Mutations in a minibinder against a rubrerythrin diiron-binding domain

The chemical problem at this site is to cover exposed hydrophobic side chains while accommodating the charges around them. The target, a rubrerythrin diiron-binding domain-containing protein from Planctomycetota, presents a helical face on which methionine, leucine and tryptophan lie between acidic and basic patches. The binder is a 67-residue protein that meets this face with two helices. All structures and binding changes described here come from computational prediction, and none has been measured.

Target sequence: MKIAMSPGAIIEALREHELAIAGLYEAYAEVFPECEDLWAGLAMEELQHAKWIDALYANVQNNPQDFVVERFRICAIEHSIEYVKQQTAAAYQGDFMLINALSTAVQLERALLENKYFEVFEGDSASTRRTLALLGESTRGHYQKLHRFWRENGGG

Starting binder sequence: QRIRALMRLFSSPLDQWAKRVADLLRDSDDDDDDDDEAIARARAFNRSFMREMKALYREYRRLRRRQ

Structure prediction before any mutation:
Amino acid sequence: MKIAMSPGAIIEALREHELAIAGLYEAYAEVFPECEDLWAGLAMEELQHAKWIDALYANVQNNPQDFVVERFRICAIEHSIEYVKQQTAAAYQGDFMLINALSTAVQLERALLENKYFEVFEGDSASTRRTLALLGESTRGHYQKLHRFWRENGGG
Amino acid sequence: QRIRALMRLFSSPLDQWAKRVADLLRDSDDDDDDDDEAIARARAFNRSFMREMKALYREYRRLRRRQ
């Protein structure tokens, strides 16, 4: 039997995930000034994503009974948050080259696309579905941009 | 840390942006046939808004470095 979790728990985890990623990209902007505009722009977009998640939560409050989240899914997001924070600390310690930061970012954005974290909102209103489409579009754009920079900086 | 300070700094414009995007995405009926138009309007607004926010953030970073 699944353990039902409140919508607040998954929303908090998703929001904190985007903020952690924003923090990583801010660290990369500081440490790799040769790509400052790339990293700073991505950090701002992750702040935007965090606000989108807050807006999705407002929509879910009207139908909380349809919002069931398995505990292990929240744990997976929390594990990813810890990984991102560890990578942020490593960047500030000067242990990374630019190609390593690009590789880490490519992998993070790919995981966001593949793990379908936002599927917990499926079955909600049309505005929720449209918001999720824009979030997915933005994440695909991040992946494509980062993959291009990764190739341009010695990856593959 | 810095990202919390940045969130506070841009909080008001991000809140207003979120409100406007929500309005644009509710602009049509709950008919799936209208999804492309609602998404296209929100996409255009998002693109313009983020261009402005990135320019402001770039200026903020430039001024911070002059300290």

Every mutation is in the binder, and each mutant is made from and compared with the best design so far.

1. D30I with N46Y is predicted to impair binding severely. Binder position 30 lies in the loop and has no persistent target contact with either side chain. In helix 2, N46 rests against target W52, whereas Y46 leaves it to hydrogen-bond with target E45 and touch Q48. The tyrosine may be too large for the place beside W52, although the loop mutation could also contribute. The starting design is retained.

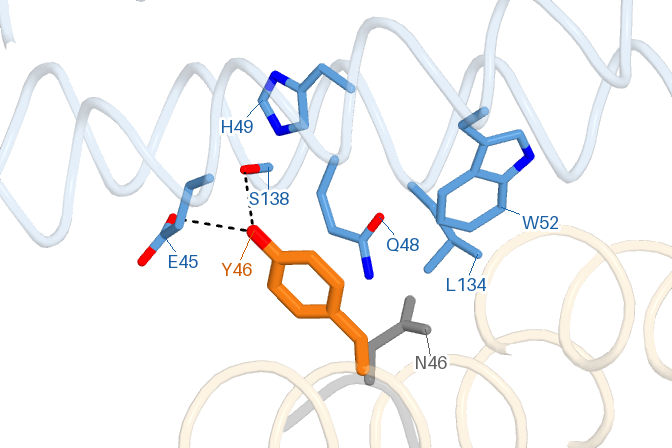
N46Y near target E45, Q48 and W52, with the old side chain in gray, the new one in orange and target residues in blue. Here and below, any dashes link polar atoms that lie close in one sampled model; some don't hold up in repeat predictions, and the text doesn't count them.

2. With R2E and W17E, both in helix 1, predicted affinity is higher. W17 lies across target Q48, K51 and W52; the smaller E17 hydrogen-bonds to Q48 and W52, whose amide and indole groups are natural donors for a carboxylate. R2E looks unfavorable, since it replaces a salt bridge to target E30 with like charge near E26 and E30. This points to E17 as the likelier source of the gain, though neither mutation is tested alone. Both are carried forward.

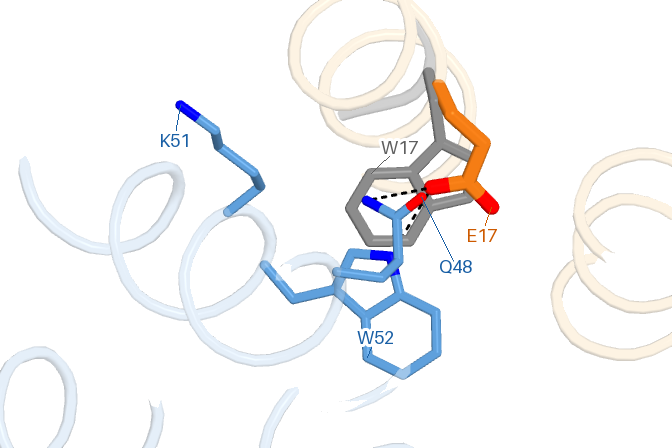
W17E beside target Q48, K51 and W52.

3. The helix 1 pair L14E and D15Q comes out far behind in the prediction. In the parent, L14 sits among target M44, L47 and Q48, and D15 touches K51. The mutant cannot be placed reliably on the target, so its contacts are unknown. Putting a charge into the largely hydrophobic seat of L14 is a plausible cause. Neither mutation is kept.

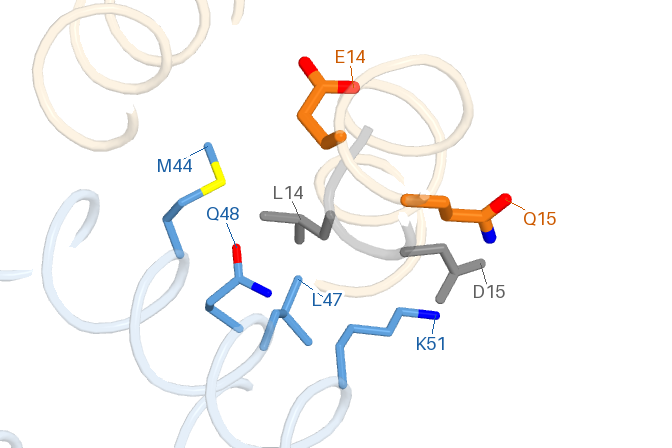
L14E and D15Q, laid onto the earlier design's pose, with target M44, L47, Q48 and K51.

4. I3F and A38Y leave predicted affinity about the same. Near the start of helix 1, F3 keeps the isoleucine's contacts with target A22 and G23 and also reaches E26. In helix 2, Y38 leans on target R130 as the alanine does. These peripheral positions seem to have room for aromatic rings without profiting from them, and the best design so far is unchanged.

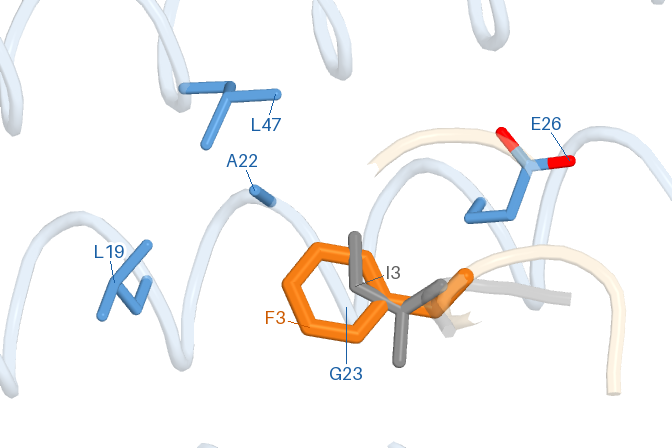
I3F with target A22, G23 and E26.

5. Predicted affinity is much lower for E17F with R61Y. Phenylalanine cannot take over the hydrogen bonds from binder E17 to target Q48 and W52, and it finds no lasting contact. Toward the end of helix 2, Y61 still touches target E36 but loses the arginine's salt bridge to it and the contact with A40. Each mutation removes polar pairing, so either could account for the drop. Both are discarded.

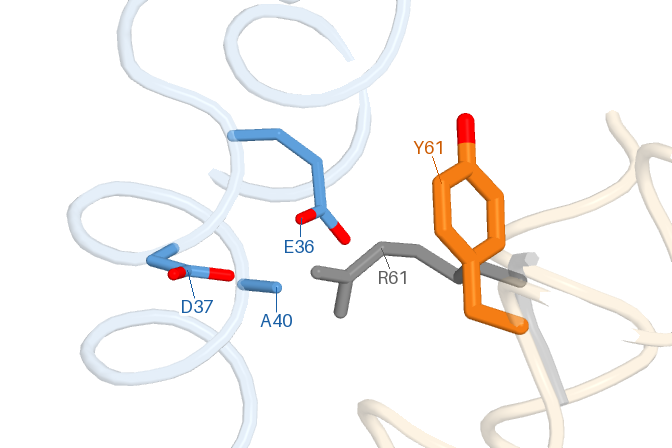
R61Y with target E36, D37 and A40.

6. Combining F10H with R58L is predicted to impair binding. H10 in helix 1 stays against target M44, but imidazole is a more polar partner for methionine than a phenyl ring. L58 in helix 2 touches target D37, as the arginine does, and also E36, placing a hydrophobic group where a positive charge faced an acidic patch. Poorer chemical matching may explain the result, since both positions remain in contact. The pair is not adopted.

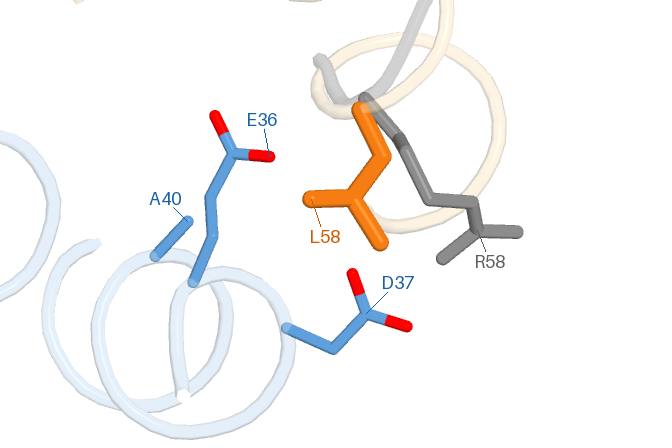
R58L beside target E36, D37 and A40.

7. R26N with M50I falls far behind in the prediction. At the end of helix 1, binder N26 turns the arginine's contact with target S127 into a hydrogen bond. In the middle of helix 2, M50 spans target M44, E45 and Q48, while the shorter, branched I50 misses Q48. Binder residues 11 and 14 also lose their hydrogen bonds to target K51 and Q48, suggesting a disturbance that extends across the interface. The parent is kept.

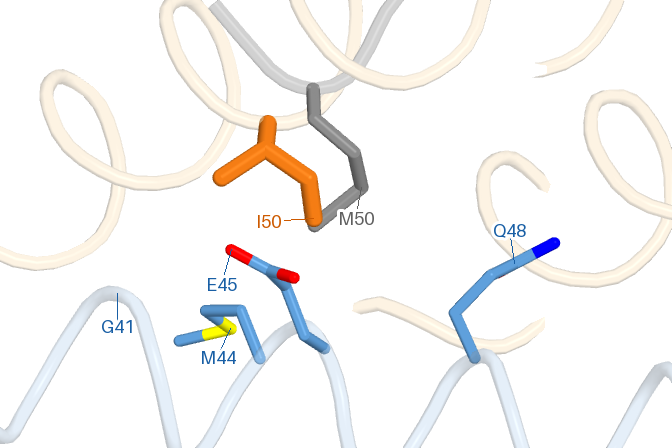
M50I with target G41, M44, E45 and Q48.

8. L14Y and R58Q together lower predicted affinity sharply. Y14 retains contact with target Q48 but gives up the leucine's contacts with M44 and L47 and its backbone hydrogen bond to Q48. Q58 only grazes target D37. The tyrosine appears to fit poorly in the leucine's place, though losing positive charge at binder position 58 may add to the cost. This mutant is set aside.

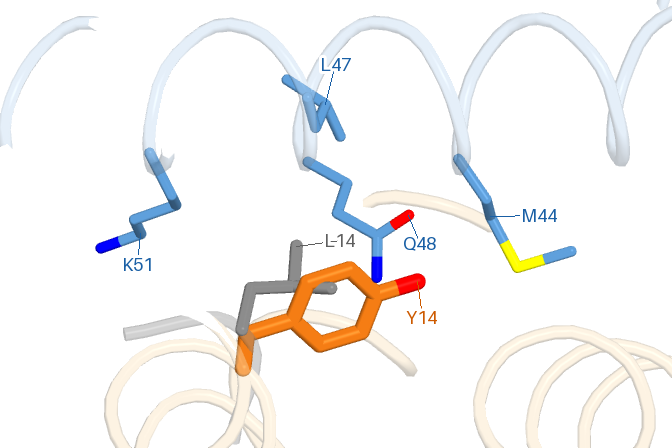
L14Y among target M44, L47, Q48 and K51.

9. The mutant carrying M7A and M50I comes out behind in the prediction. A7 in helix 1 still touches target L47, with much less hydrophobic surface to offer. This time I50 keeps the methionine's partners, target M44, E45 and Q48, yet the hydrogen bonds from binder residues 11 and 14 disappear as in mutant 7. The recurrence suggests that isoleucine at 50 unsettles the neighboring helix, but M7A may share the cost. Both methionines stay.

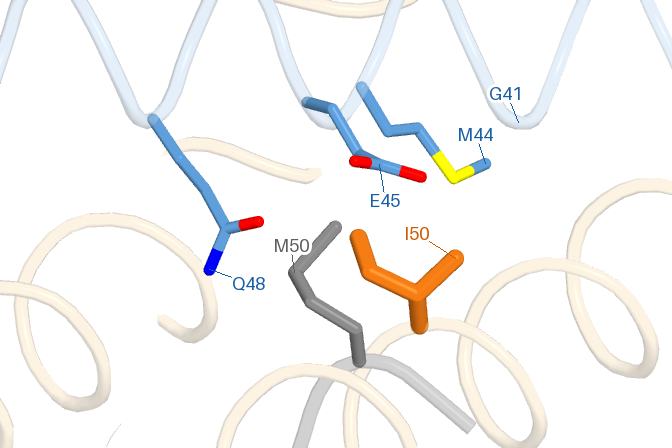
M50I, in the mutant that also carries M7A, with target M44, E45 and Q48.

10. S11D with L24M is predicted to improve binding. In helix 1, the hydrogen bond from S11 to target K51 becomes a salt bridge from D11, giving the lysine a complementary charge. Neither leucine nor methionine at binder position 24 holds a target contact. Meanwhile, binder I3 moves from target A22 and G23 to A29, E30 and E36. The salt bridge is the most direct explanation, although it is not isolated. This mutant becomes the best design so far.

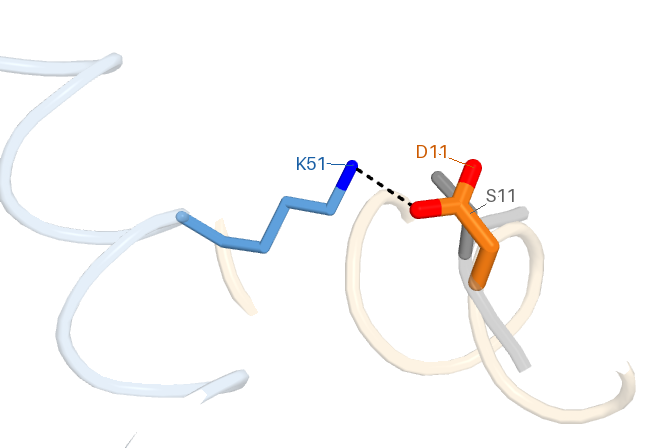
S11D beside target K51.

11. A22Q and D34S make no appreciable difference to predicted affinity. In helix 1, binder Q22 settles against target A55, which the alanine only brushes. In the loop, S34 remains as marginal to target R130 as the aspartate. Both positions seem too peripheral for these changes to matter, and neither mutation is carried forward.

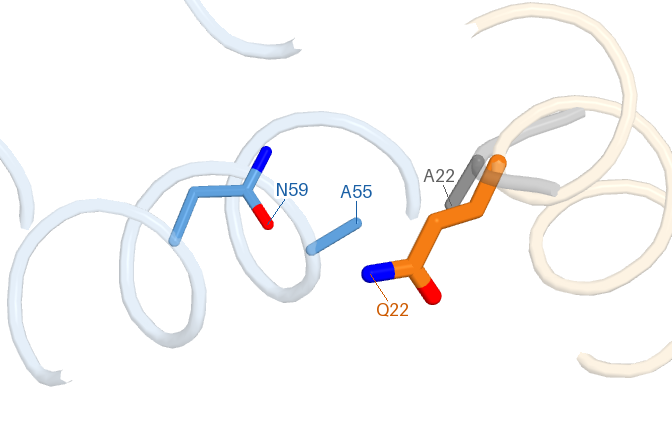
A22Q near target A55 and N59.

12. With D15G and V21A, the prediction shows a large loss of affinity. The parent's D15 touches target K51 and its V21 covers part of W52, but the mutant yields no dependable binding arrangement. Glycine may destabilize helix 1, while alanine offers less hydrophobic surface to the tryptophan. Their effects cannot be separated, and both are dropped.

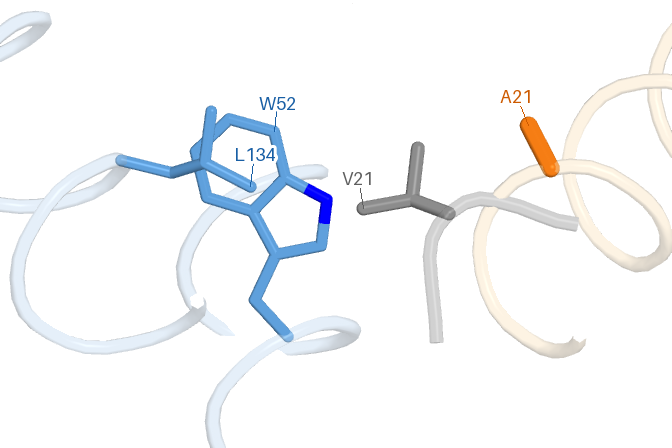
V21A with target W52 and L134.

13. E17L with R65M gives lower predicted affinity. L17 cannot form the glutamate's hydrogen bonds to target Q48 and W52 and makes only glancing contact with Q48. At the end of helix 2, M65 loses the arginine's salt bridge to target E36 and gains nothing in its place. Alongside mutants 2 and 5, this supports a preference for a hydrogen-bond acceptor at binder position 17, although a second mutation accompanies every comparison. E17 and R65 remain.

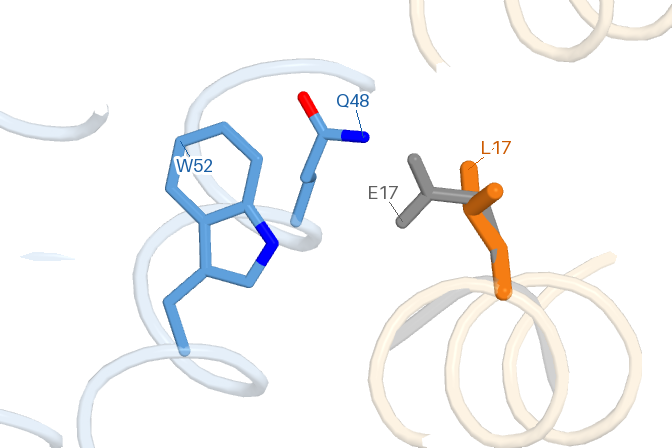
E17L beside target Q48 and W52.

14. D31A with K54F comes out about level in the prediction. Binder position 31, in the loop, stays clear of the target. In helix 2, K54 forms a salt bridge with target E45 but also lies near the like-charged K145. F54 gives up both interactions and lies over target D37, A40 and G41. Added packing and relief of repulsion may offset the lost salt bridge. The best design so far stands.

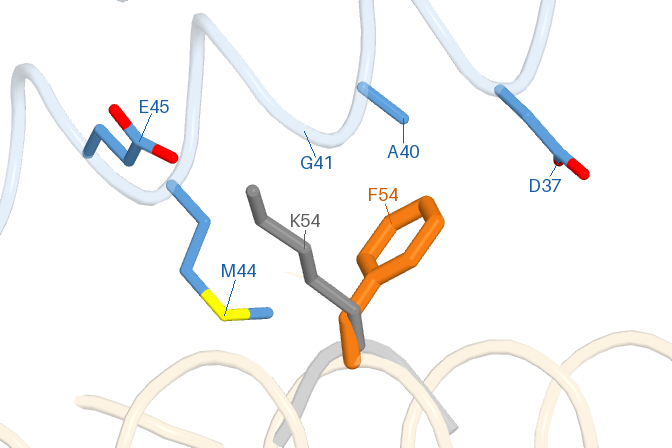
K54F with target D37, A40, G41 and E45.

15. A18K and R61H are predicted to impair binding greatly. In the parent, A18 of helix 1 sits against target K51, and R61 forms a salt bridge with target E36. The mutant's placement is too uncertain to assign contacts. A lysine at 18 would plausibly crowd and repel K51, while the shorter, mostly neutral histidine would be a poor partner for E36. Neither is adopted.

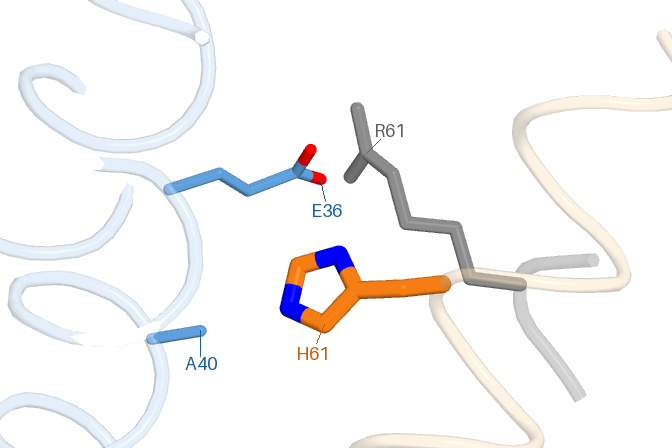
R61H with target E36 and A40.

16. Predicted affinity is essentially unchanged by I39V and K54M, both in helix 2. V39 preserves the isoleucine's contacts with target R130, A133 and L134. M54 rests on target A40 and G41, leaving behind both the salt bridge to E45 and the repulsion from K145. As in mutant 14, the lysine's charge appears to bring little net benefit. The parent is retained.

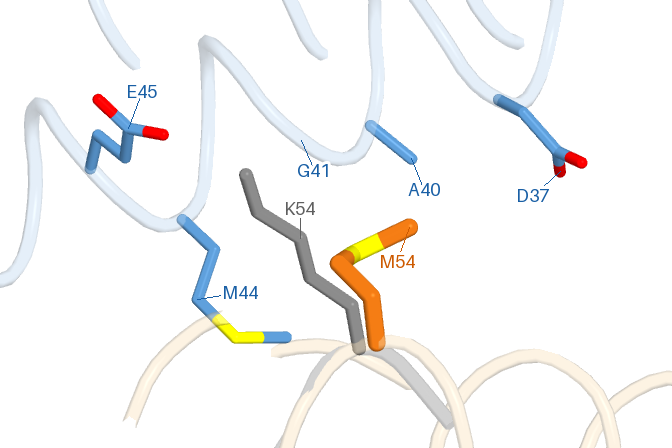
K54M with target A40, G41 and E45.

17. E2N with Y57H trails the best design so far in the prediction. N2 still hydrogen-bonds to target E30. In helix 2, H57 keeps the tyrosine's contacts with target A40 and M44, but trades its hydrogen bond to E36 for bonds to E26 and the A40 backbone. Binder I3 shifts back toward target A22 and G23. The new hydrogen bonds may not compensate for the smaller ring and this rearrangement, but the contacts give no clear cause. The mutations are not kept.

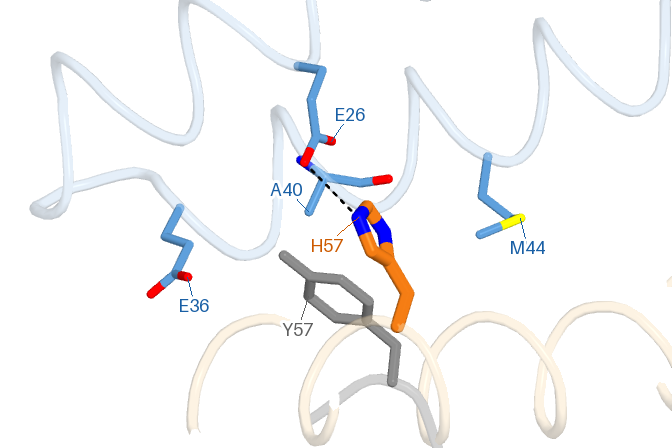
Y57H among target E26, E36, A40 and M44.

18. For L14W with N46M, predicted affinity is far lower. W14 touches target M44, Q48 and K51 but loses L47 and the backbone hydrogen bond to Q48. M46 stays against target W52, like the asparagine. As with Y14 in mutant 8, an aromatic side chain seems unable to reproduce the leucine's fit, though a cost from N46M cannot be excluded. Both mutations are discarded.

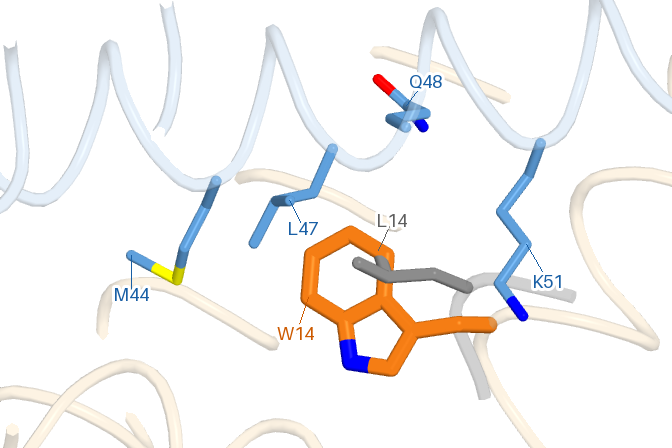
L14W among target M44, L47, Q48 and K51.

The best design overall is mutant 10, which carries R2E, S11D, W17E and L24M. Its interface is modelled with confidence, and its predicted affinity is much higher than that of the starting design.

Final binder sequence: QEIRALMRLFDSPLDQEAKRVADMLRDSDDDDDDDDEAIARARAFNRSFMREMKALYREYRRLRRRQ

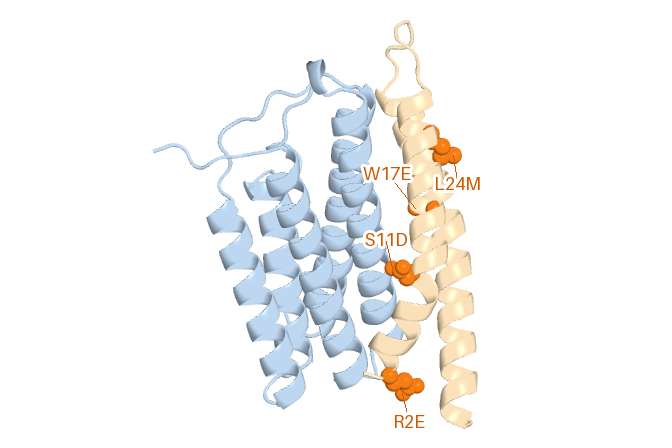
The final complex, with the target in pale blue, the binder in pale orange and side chains that differ from the start as orange spheres.

The predictions favor a hydrophobic center with well-matched polar groups around it, although paired mutations make each preference an inference. Over target M44 and L47, they favor leucine at binder position 14, supported by M7, F10, M50 and Y57, with V21 against target W52. Beside this center, they favor a glutamate at 17 to accept hydrogen bonds from target Q48 and W52, an aspartate at 11 for target K51, and a small residue at 18. Arginines at binder positions 58, 61 and 65 suit the acidic patch at target E36 and D37.

The changes to avoid, according to the predictions, are charged or aromatic residues at binder position 14, hydrophobic residues at 17, isoleucine at 50, glycine at 15, lysine at 18 and loss of the arginines facing the acidic patch. Replacing N46 also accompanies large predicted losses. Binder positions 3, 22, 31, 34, 38, 39 and 54 tolerate the substitutions tried, with no predicted gain from their added contacts.